Engineer: What stands out at this site is an acidic glutamate on a loop, close to a greasy patch. The target is an SCP domain-containing protein from Bacteria, and the binder is an antibody Fv with a heavy and a light chain.
Target sequence: MSDAPTDLFSAINAERTARGLPALAWDADVASVAQERSDDMAALGYFSHTSPTGETAFSLMDARGIPYGWAGENLARNNYPADQQVAVAIQDLMASAPHCDNLLSANYTYLGVGVAQDGAGMVYYTMIFIGPP
Starting antibody: VH: QVQLVQSGSEVKKPGASVKVSCKASGYNFLQSLISWVRQAPGQGLEWMGWILVAYGKTKYGNNLQGRVTVTTDTSTATAYMEVRSLTSDDTAVYYCARTDVRQPTSGPDVWGQGTLVTVSS VL: DVVMTQSPLSLPVTLGQPASISCRSSQSLLESYGEQFLNWFQQRPGQSPRRLIYKGSNRSSGVPDRFSGSGSGTTFTLKISRVEAEDVGIYYCMQNKKHPYTFGQGTKVEIK

Predicted starting complex, target first:
């Protein structure tokens, strides 16, 4: 679990570079927002771009003063064994056109990933992509 | 089966406080966003605030900031709302209402029966 | 605050005929992922509000299919395809996108 954000980050960049796109740089501030999103979903039991109190990746970044011109969020969850969790998450994202479009957008330059597990073993992944105006 | 039962009606003098209880049953109370909504006689609905039970996080309406406090007691599955420094303008029926946090973009789906608070001099 | 404006405020209707209530918000209630943060409630005389519609167009469990919600962004409509006697009451729209959450003024539906 402790390496899951790094593993997903690397898997995303592998998909991008395989298609001739630049790798995204890790952004620690964006990753902290992604982690908060995953923690919230795991704690409250929802799976949505909007929290029960109305927060989104965008409102959280705005509140923290994180600048961006482009932004997107991908979410995934699964309860597969630890050695399969990231591979399944990337597989599912690549099979979905909206999520795949985010993963492969030329508009983004930075990525942050957050990962949290609930008490029933479900793992929640948040990927937040940003790019300049 | 999901139910919110509120405390009984109250009569208060101006300047007093009132604390209304809202007991939940039939579901896991920690999966609640509890809103408080009031309705003056013959008037519409006014949102007062909410509490996200799992975290104890609160948010209040702009017109009521500073006079309203919402709390919970998770051991009894009960939410509370207190309004301080009452005036006759606070005479209303006060409702608690639950949003299931697992359906996060929906408005409140379960409402208590309402508690009439009358403020008279 | 997001201002919610309902029209009409009073709606006398004939049994069996359709009814339509409009709700307009001062800001868009559409979130970037396509969700509409608009709800409709019914309050029968002497009763607590009851949710009819959530997310703009989803009917709550147990709500008859003669009720429907439509609209997007800033303009929303609640329709009753065939008004029944039990539909008498006050109807409110509510937004839950922006804090503080706000309601329309209410539309009183009466049988004439």
What does the antibody do with that glutamate?

Analyst: Heavy K57 forms a salt bridge with it, target E55. Nearby in CDR-H2, heavy W50 and L52 pack on target T53, L52 also reaches target L44, and heavy Y55 hydrogen-bonds to target D40. In CDR-H3, heavy V101, R102, P104 and T105 cover target L44, G45, Y46, T50 and P52. In CDR-L1, light Y33 packs on target H49 and F58 and light F37 on target T50. Numbers run sequentially along each chain. Structures and binding outcomes here are all computed; none is an experimental measurement.

Engineer: The first trial is light S32Y, in CDR-L1. Would this change disrupt binding to the target?

Analyst: No, it is predicted to enhance binding, so Y32 joins the parent sequence. Light S32 only grazes target F58. Y32 packs against that ring, and its side chain hydrogen-bonds to the backbone of target A71. The likely reason is that tyrosine brings an aromatic surface that serine lacks.

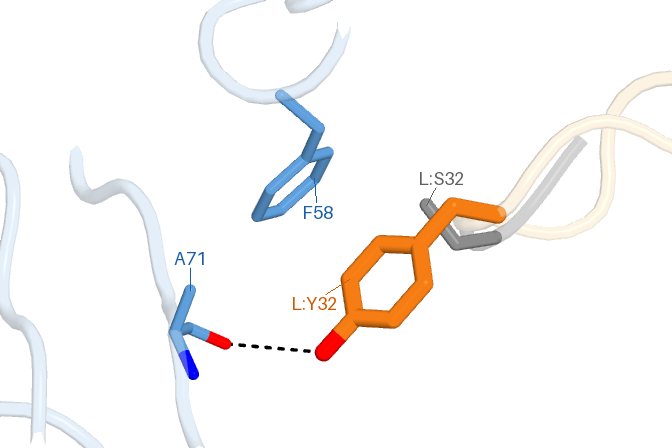
Light S32Y, with the old side chain in gray, the new one in orange and target residues F58 and A71 in blue. The close-ups each come from a single predicted structure, whose polar contacts are dashed; the text goes by what most predictions agree on, which may be fewer bonds.

Engineer: The next trial pairs heavy L52P in CDR-H2 with light Y33L in CDR-L1. How does the binder then compare with the parent sequence?

Analyst: It is predicted to bind far worse, and the parent sequence stays. In the parent, heavy L52 packs on target L44 and T53, while light Y33 packs on target H49 and F58 and hydrogen-bonds to the backbone of E73. The model can't place the double variant reliably, so its new contacts can't be read. Proline's rigidity may not suit CDR-H2, but this trial doesn't separate the two changes.

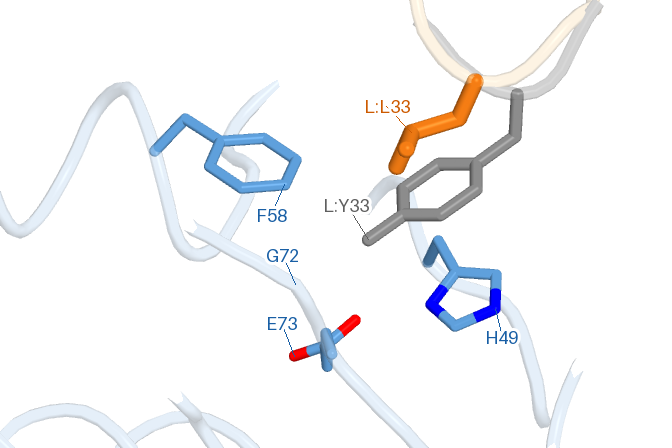
Light Y33L laid onto the earlier design's pose, near target residues H49, F58, G72 and E73.

Engineer: Now heavy V101L in CDR-H3 together with light E31L in CDR-L1. What is the expected affinity change?

Analyst: A large decrease, by prediction, so neither change is kept. Heavy V101 packs on target L44 and P52, and light E31 sits at the edge of target T50 and T56. Again the variant has no dependable modelled position. Either change, or both, could be responsible.

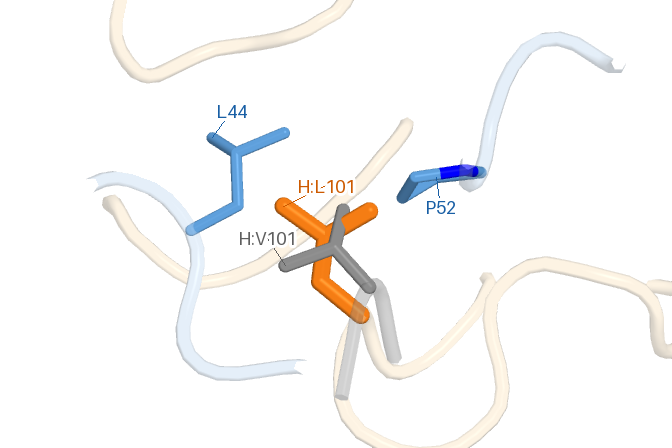
Heavy V101L laid onto the earlier design's pose, near target residues L44 and P52.

Engineer: Back in CDR-H2, a trial combines heavy Y55W and heavy K57R. Would that disrupt binding?

Analyst: Yes, the prediction is strong disruption, and the parent sequence stands. Yet the contacts look intact. W55 keeps the hydrogen bond to target D40 and the packing on A43 and L44. R57 keeps the salt bridge with target E55 and adds a hydrogen bond to T53. These contacts don't explain the loss, and the pair leaves open which change causes it.

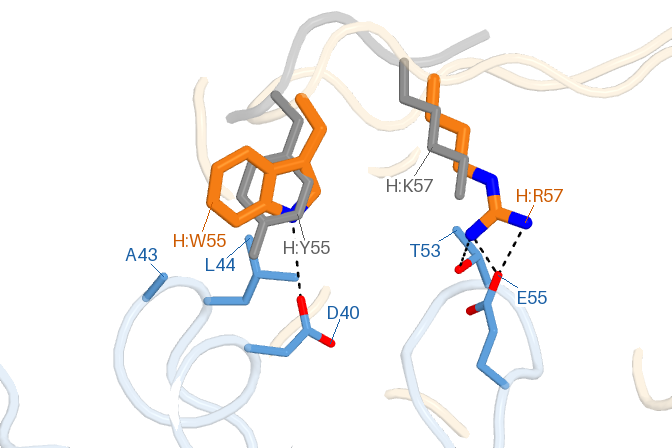
Heavy Y55W and K57R, with target residues D40, A43, L44, T53 and E55.

Engineer: Next come heavy L52F in CDR-H2 and heavy R102Y in CDR-H3, made together. How does this binder compare with the parent sequence?

Analyst: Much worse, according to the predictions, so both changes are dropped. Heavy L52 normally packs on target L44 and T53, and heavy R102 on target G45. No trustworthy placement emerges for the variant. Phenylalanine is bulkier than leucine and may crowd its spot, but R102Y could equally be the problem.

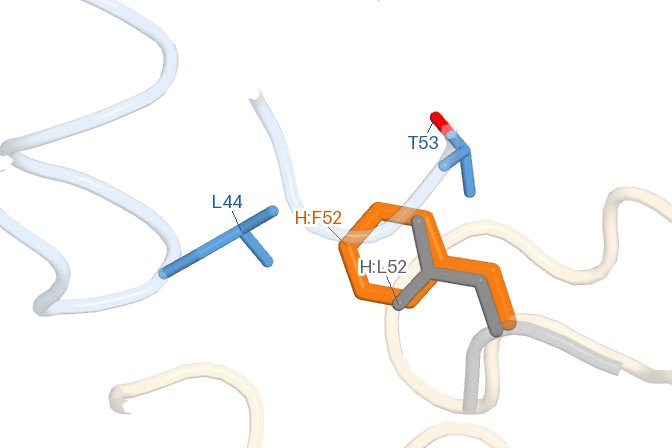
Heavy L52F laid onto the earlier design's pose, near target residues L44 and T53.

Engineer: Light position 32 comes up again, this time as Y32W. What affinity change is expected?

Analyst: None to speak of is predicted, and the parent sequence keeps its tyrosine. W32 still packs on target F58 but loses the hydrogen bond to the backbone of A71. Heavy Y55 also loses its packing on target A43. Tryptophan's large aromatic surface probably makes up for the missing hydrogen bond.

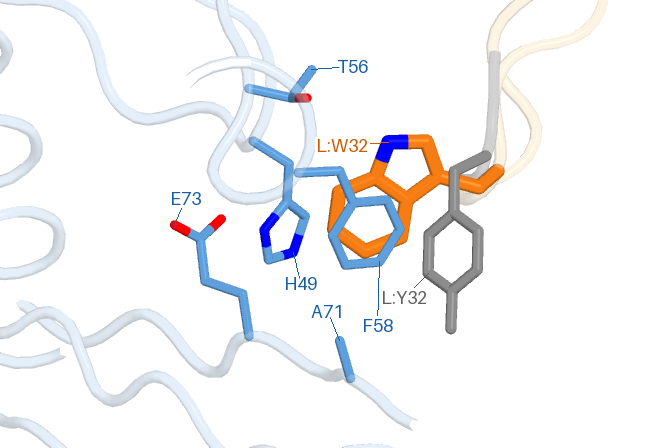
Light Y32W, with target residues H49, T56, F58, A71 and E73.

Engineer: Heavy R102Y now gets a trial of its own. Would it disrupt binding?

Analyst: Yes, severe disruption is predicted, and R102 stays. This shows that R102Y is harmful by itself, so the earlier pair with L52F says little about L52F. The parent's arginine packs on target G45, whereas the tyrosine has no reliable modelled position. A stiff ring may fit poorly where a long, flexible chain does well.

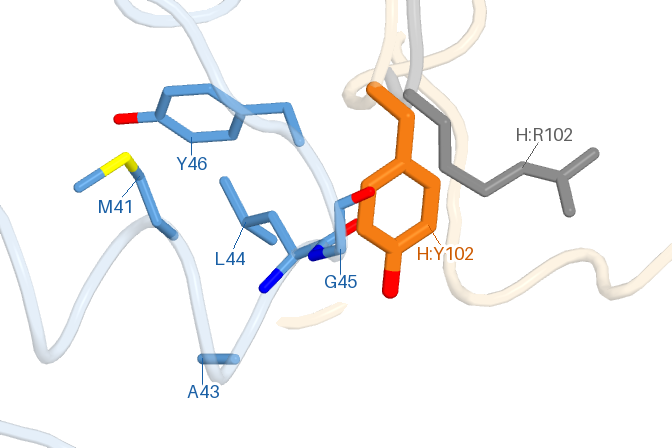
Heavy R102Y laid onto the earlier design's pose, near target residues M41, A43, L44, G45 and Y46.

Engineer: Heavy A54W puts a much larger residue into CDR-H2. How does it compare with the parent sequence?

Analyst: It is predicted to bind far worse, so A54 remains. The alanine makes only slight contact with target L44, and the model offers no reliable position for the tryptophan. The probable reason is size, with too little room for such a large side chain.

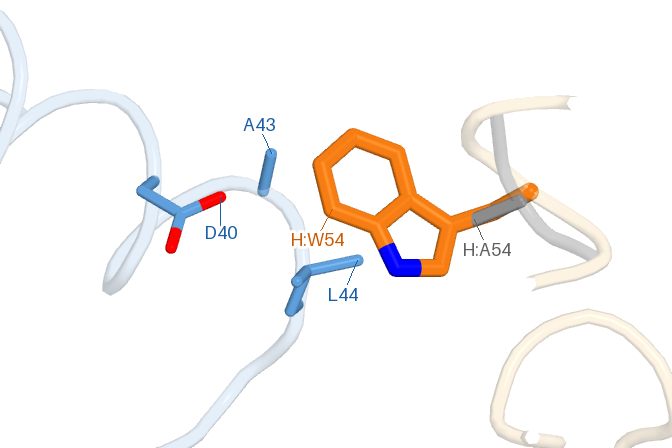
Heavy A54W laid onto the earlier design's pose, near target residues D40, A43 and L44.

Engineer: Heavy V101L returns without its earlier partner. What is the expected affinity change?

Analyst: A large decrease is predicted, so V101 is retained. The change is damaging even when light E31 is untouched. Valine packs on target L44 and P52, and the leucine can't be placed with confidence. Both are greasy, so polarity is an unlikely cause. Leucine's slightly larger size may be too much here.

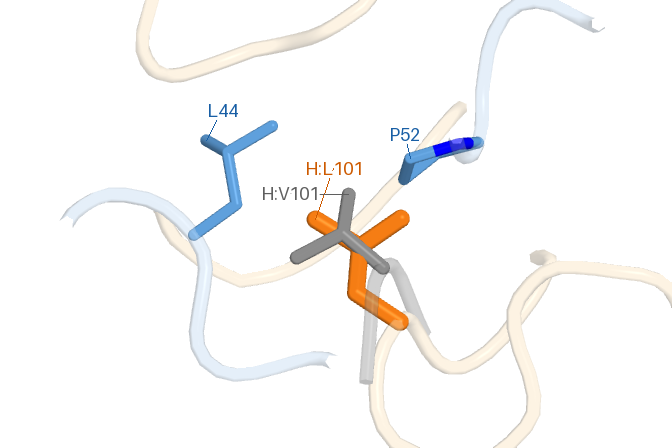
Heavy V101L, near target residues L44 and P52.

Engineer: The light-chain neighbor gets a similar test, with E31V in CDR-L1. Would that disrupt binding?

Analyst: Yes, binding is predicted to weaken, though not as drastically as with V101L. The parent sequence is unchanged. Light E31 lies beside target T50 and T56, and V31 holds no lasting contact. Light Y32 gains packing on target H49 and a hydrogen bond to the backbone of E73, while light Y33 loses its packing on F58. A greasy side chain probably suits the polar threonines less well than a charged one.

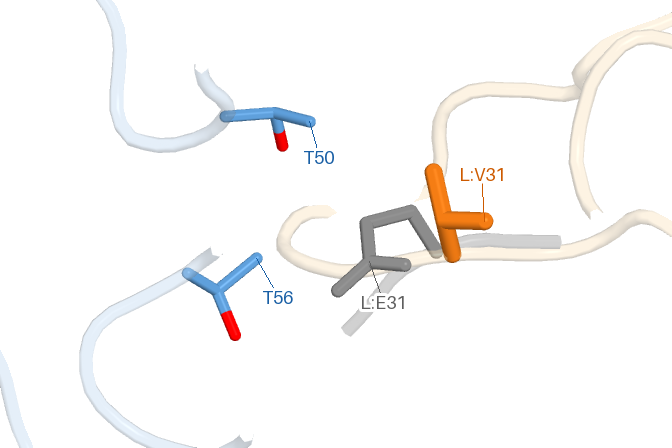
Light E31V, near target residues T50 and T56.

Engineer: The following trial joins heavy K57N in CDR-H2 to light Y33L in CDR-L1. How does the binder compare with the parent sequence?

Analyst: The two are predicted to bind comparably, so the parent sequence carries on. N57 gives up the salt bridge with target E55. L33 keeps its packing on target H49 but not on F58, and loses the hydrogen bond to the backbone of E73. Light Y32 picks up packing on H49 and its own hydrogen bond to that backbone, which may offset the losses. The result also suggests that Y33L is tolerable, which shifts suspicion for the earlier failed pair towards heavy L52P.

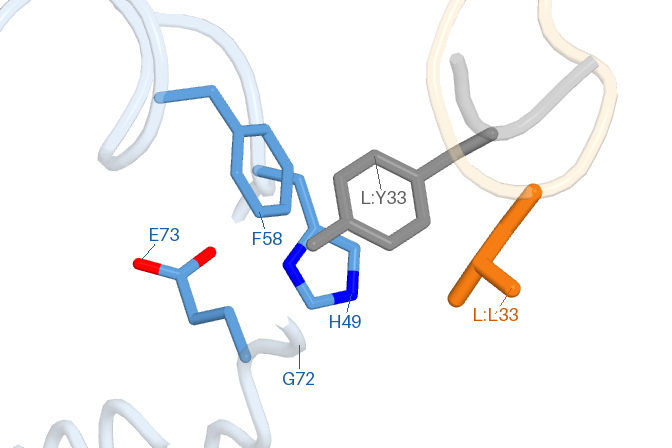
Light Y33L, with target residues H49, F58, G72 and E73.

Engineer: Heavy P108F lies further along CDR-H3. What affinity change is expected?

Analyst: An increase is predicted, and F108 enters the parent sequence alongside light Y32. Neither the proline nor the phenylalanine holds a lasting contact with the target, so the contacts don't explain the gain. An indirect effect within the antibody is possible but not shown.

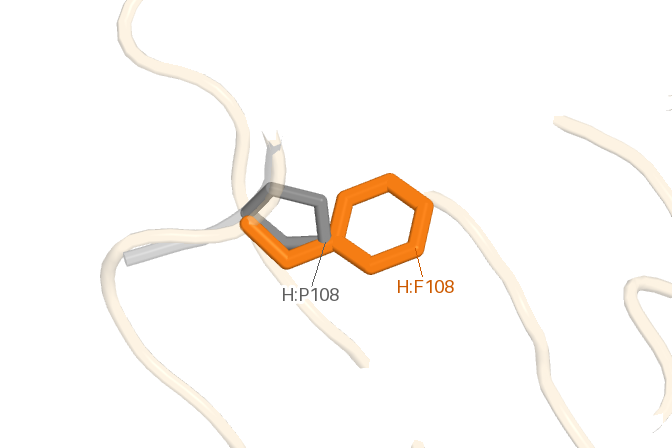
Heavy P108F, with no target residue close enough to be drawn.

Engineer: On that new parent, light Y33 becomes histidine. Would Y33H disrupt binding?

Analyst: No, binding is predicted to be essentially undisturbed, and Y33 stays in the parent sequence. H33 packs on target H49 and hydrogen-bonds to it, but gives up F58. Light Y32 adds packing on H49 and a hydrogen bond to the backbone of E73. Histidine is smaller than tyrosine but still polar and aromatic, so gains and losses plausibly balance.

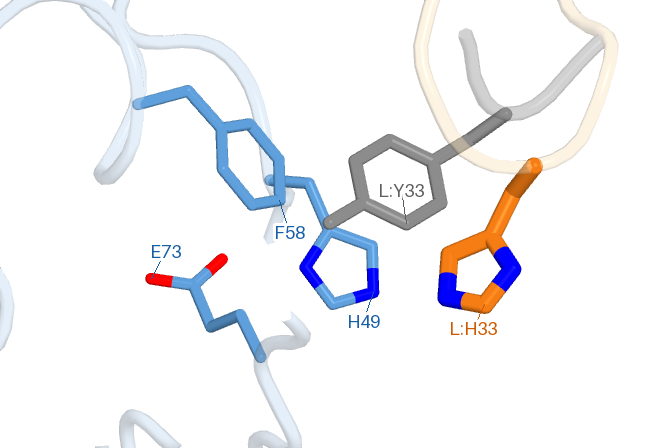
Light Y33H, with target residues H49, F58 and E73.

Engineer: Another trial makes two changes, heavy W50Y in CDR-H2 and light Y33S in CDR-L1. How does the binder compare with the parent sequence?

Analyst: It is predicted to bind better, and both changes are adopted. Heavy Y50 packs on target T53 just as W50 does. Light S33 hardly meets target H49, but light Y32 now packs on H49 and hydrogen-bonds to both N102 and the backbone of E73. The small serine may leave Y32 more room. Similar shifts of Y32 towards H49 and E73 appear in trials that bring no gain, so that movement alone is not enough, and the credit can't be divided between the two changes.

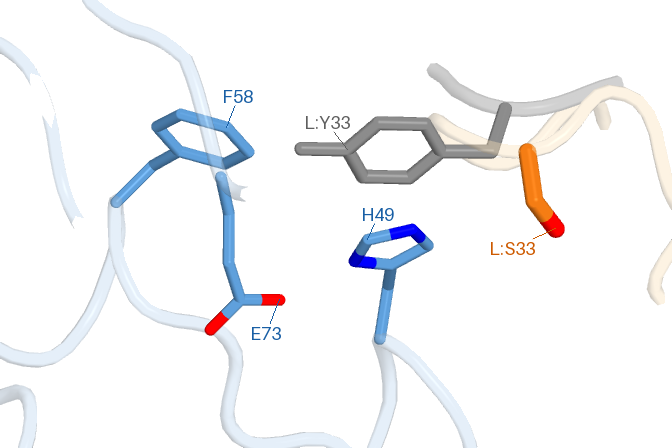
Light Y33S, with target residues H49, F58 and E73.

Engineer: Which design is best overall, and what does it carry?

Analyst: This last one. It has light S32Y and Y33S with heavy P108F and W50Y, and it is predicted to bind far better than the starting antibody, through a confidently modelled interface.
Final design: VH: QVQLVQSGSEVKKPGASVKVSCKASGYNFLQSLISWVRQAPGQGLEWMGYILVAYGKTKYGNNLQGRVTVTTDTSTATAYMEVRSLTSDDTAVYYCARTDVRQPTSGFDVWGQGTLVTVSS VL: DVVMTQSPLSLPVTLGQPASISCRSSQSLLEYSGEQFLNWFQQRPGQSPRRLIYKGSNRSSGVPDRFSGSGSGTTFTLKISRVEAEDVGIYYCMQNKKHPYTFGQGTKVEIK

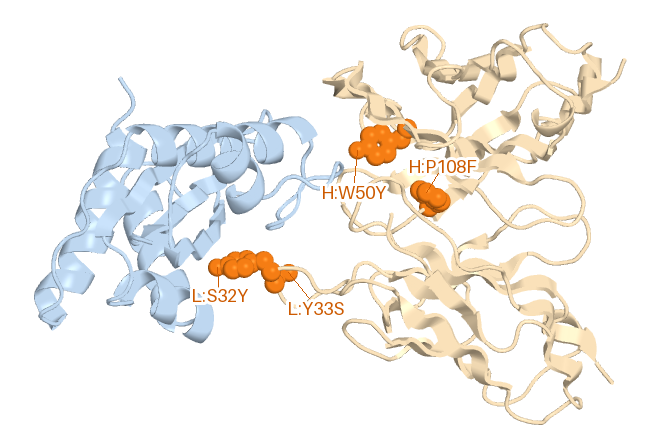
The whole final complex, with the target in pale blue, the binder in pale orange and the side chains that differ from the start as orange spheres.

Engineer: What does this target want from a binder?

Analyst: The predictions favor a close-fitting heavy chain and a light chain that offers one well-placed aromatic.

In CDR-H3, keep V101 against target L44 and P52, and R102 against G45. V101L and R102Y each fail alone. P104 on target Y46 and P52, and T105 on T50, are never varied, so their value rests on contacts only. F108 helps for reasons the contacts don't show.

In CDR-H2, position 54 needs a small residue. Leucine at 52 suits target L44 and T53, though its replacements are only tried alongside other changes. Position 50 accepts tyrosine, which packs on T53 as tryptophan does. Y55 and K57 reach target D40 and E55, and changing both to W and R is costly. A positive charge facing E55 makes sense, but it may not be essential, since K57N with Y33L holds level.

In CDR-L1, position 32 wants a large aromatic against target F58. Tyrosine can also hydrogen-bond, and in the final design it does so with N102 and the backbone of E73. Position 33 is forgiving, and serine works there in combination with heavy Y50. Keep the acid at 31, where valine weakens predicted binding. F37, packed on target T50, is untested.

Above all, avoid adding bulk where the heavy chain sits tight, and don't judge a variant by its contacts alone. The Y55W and K57R pair keeps every contact listed for those positions and still falls far behind.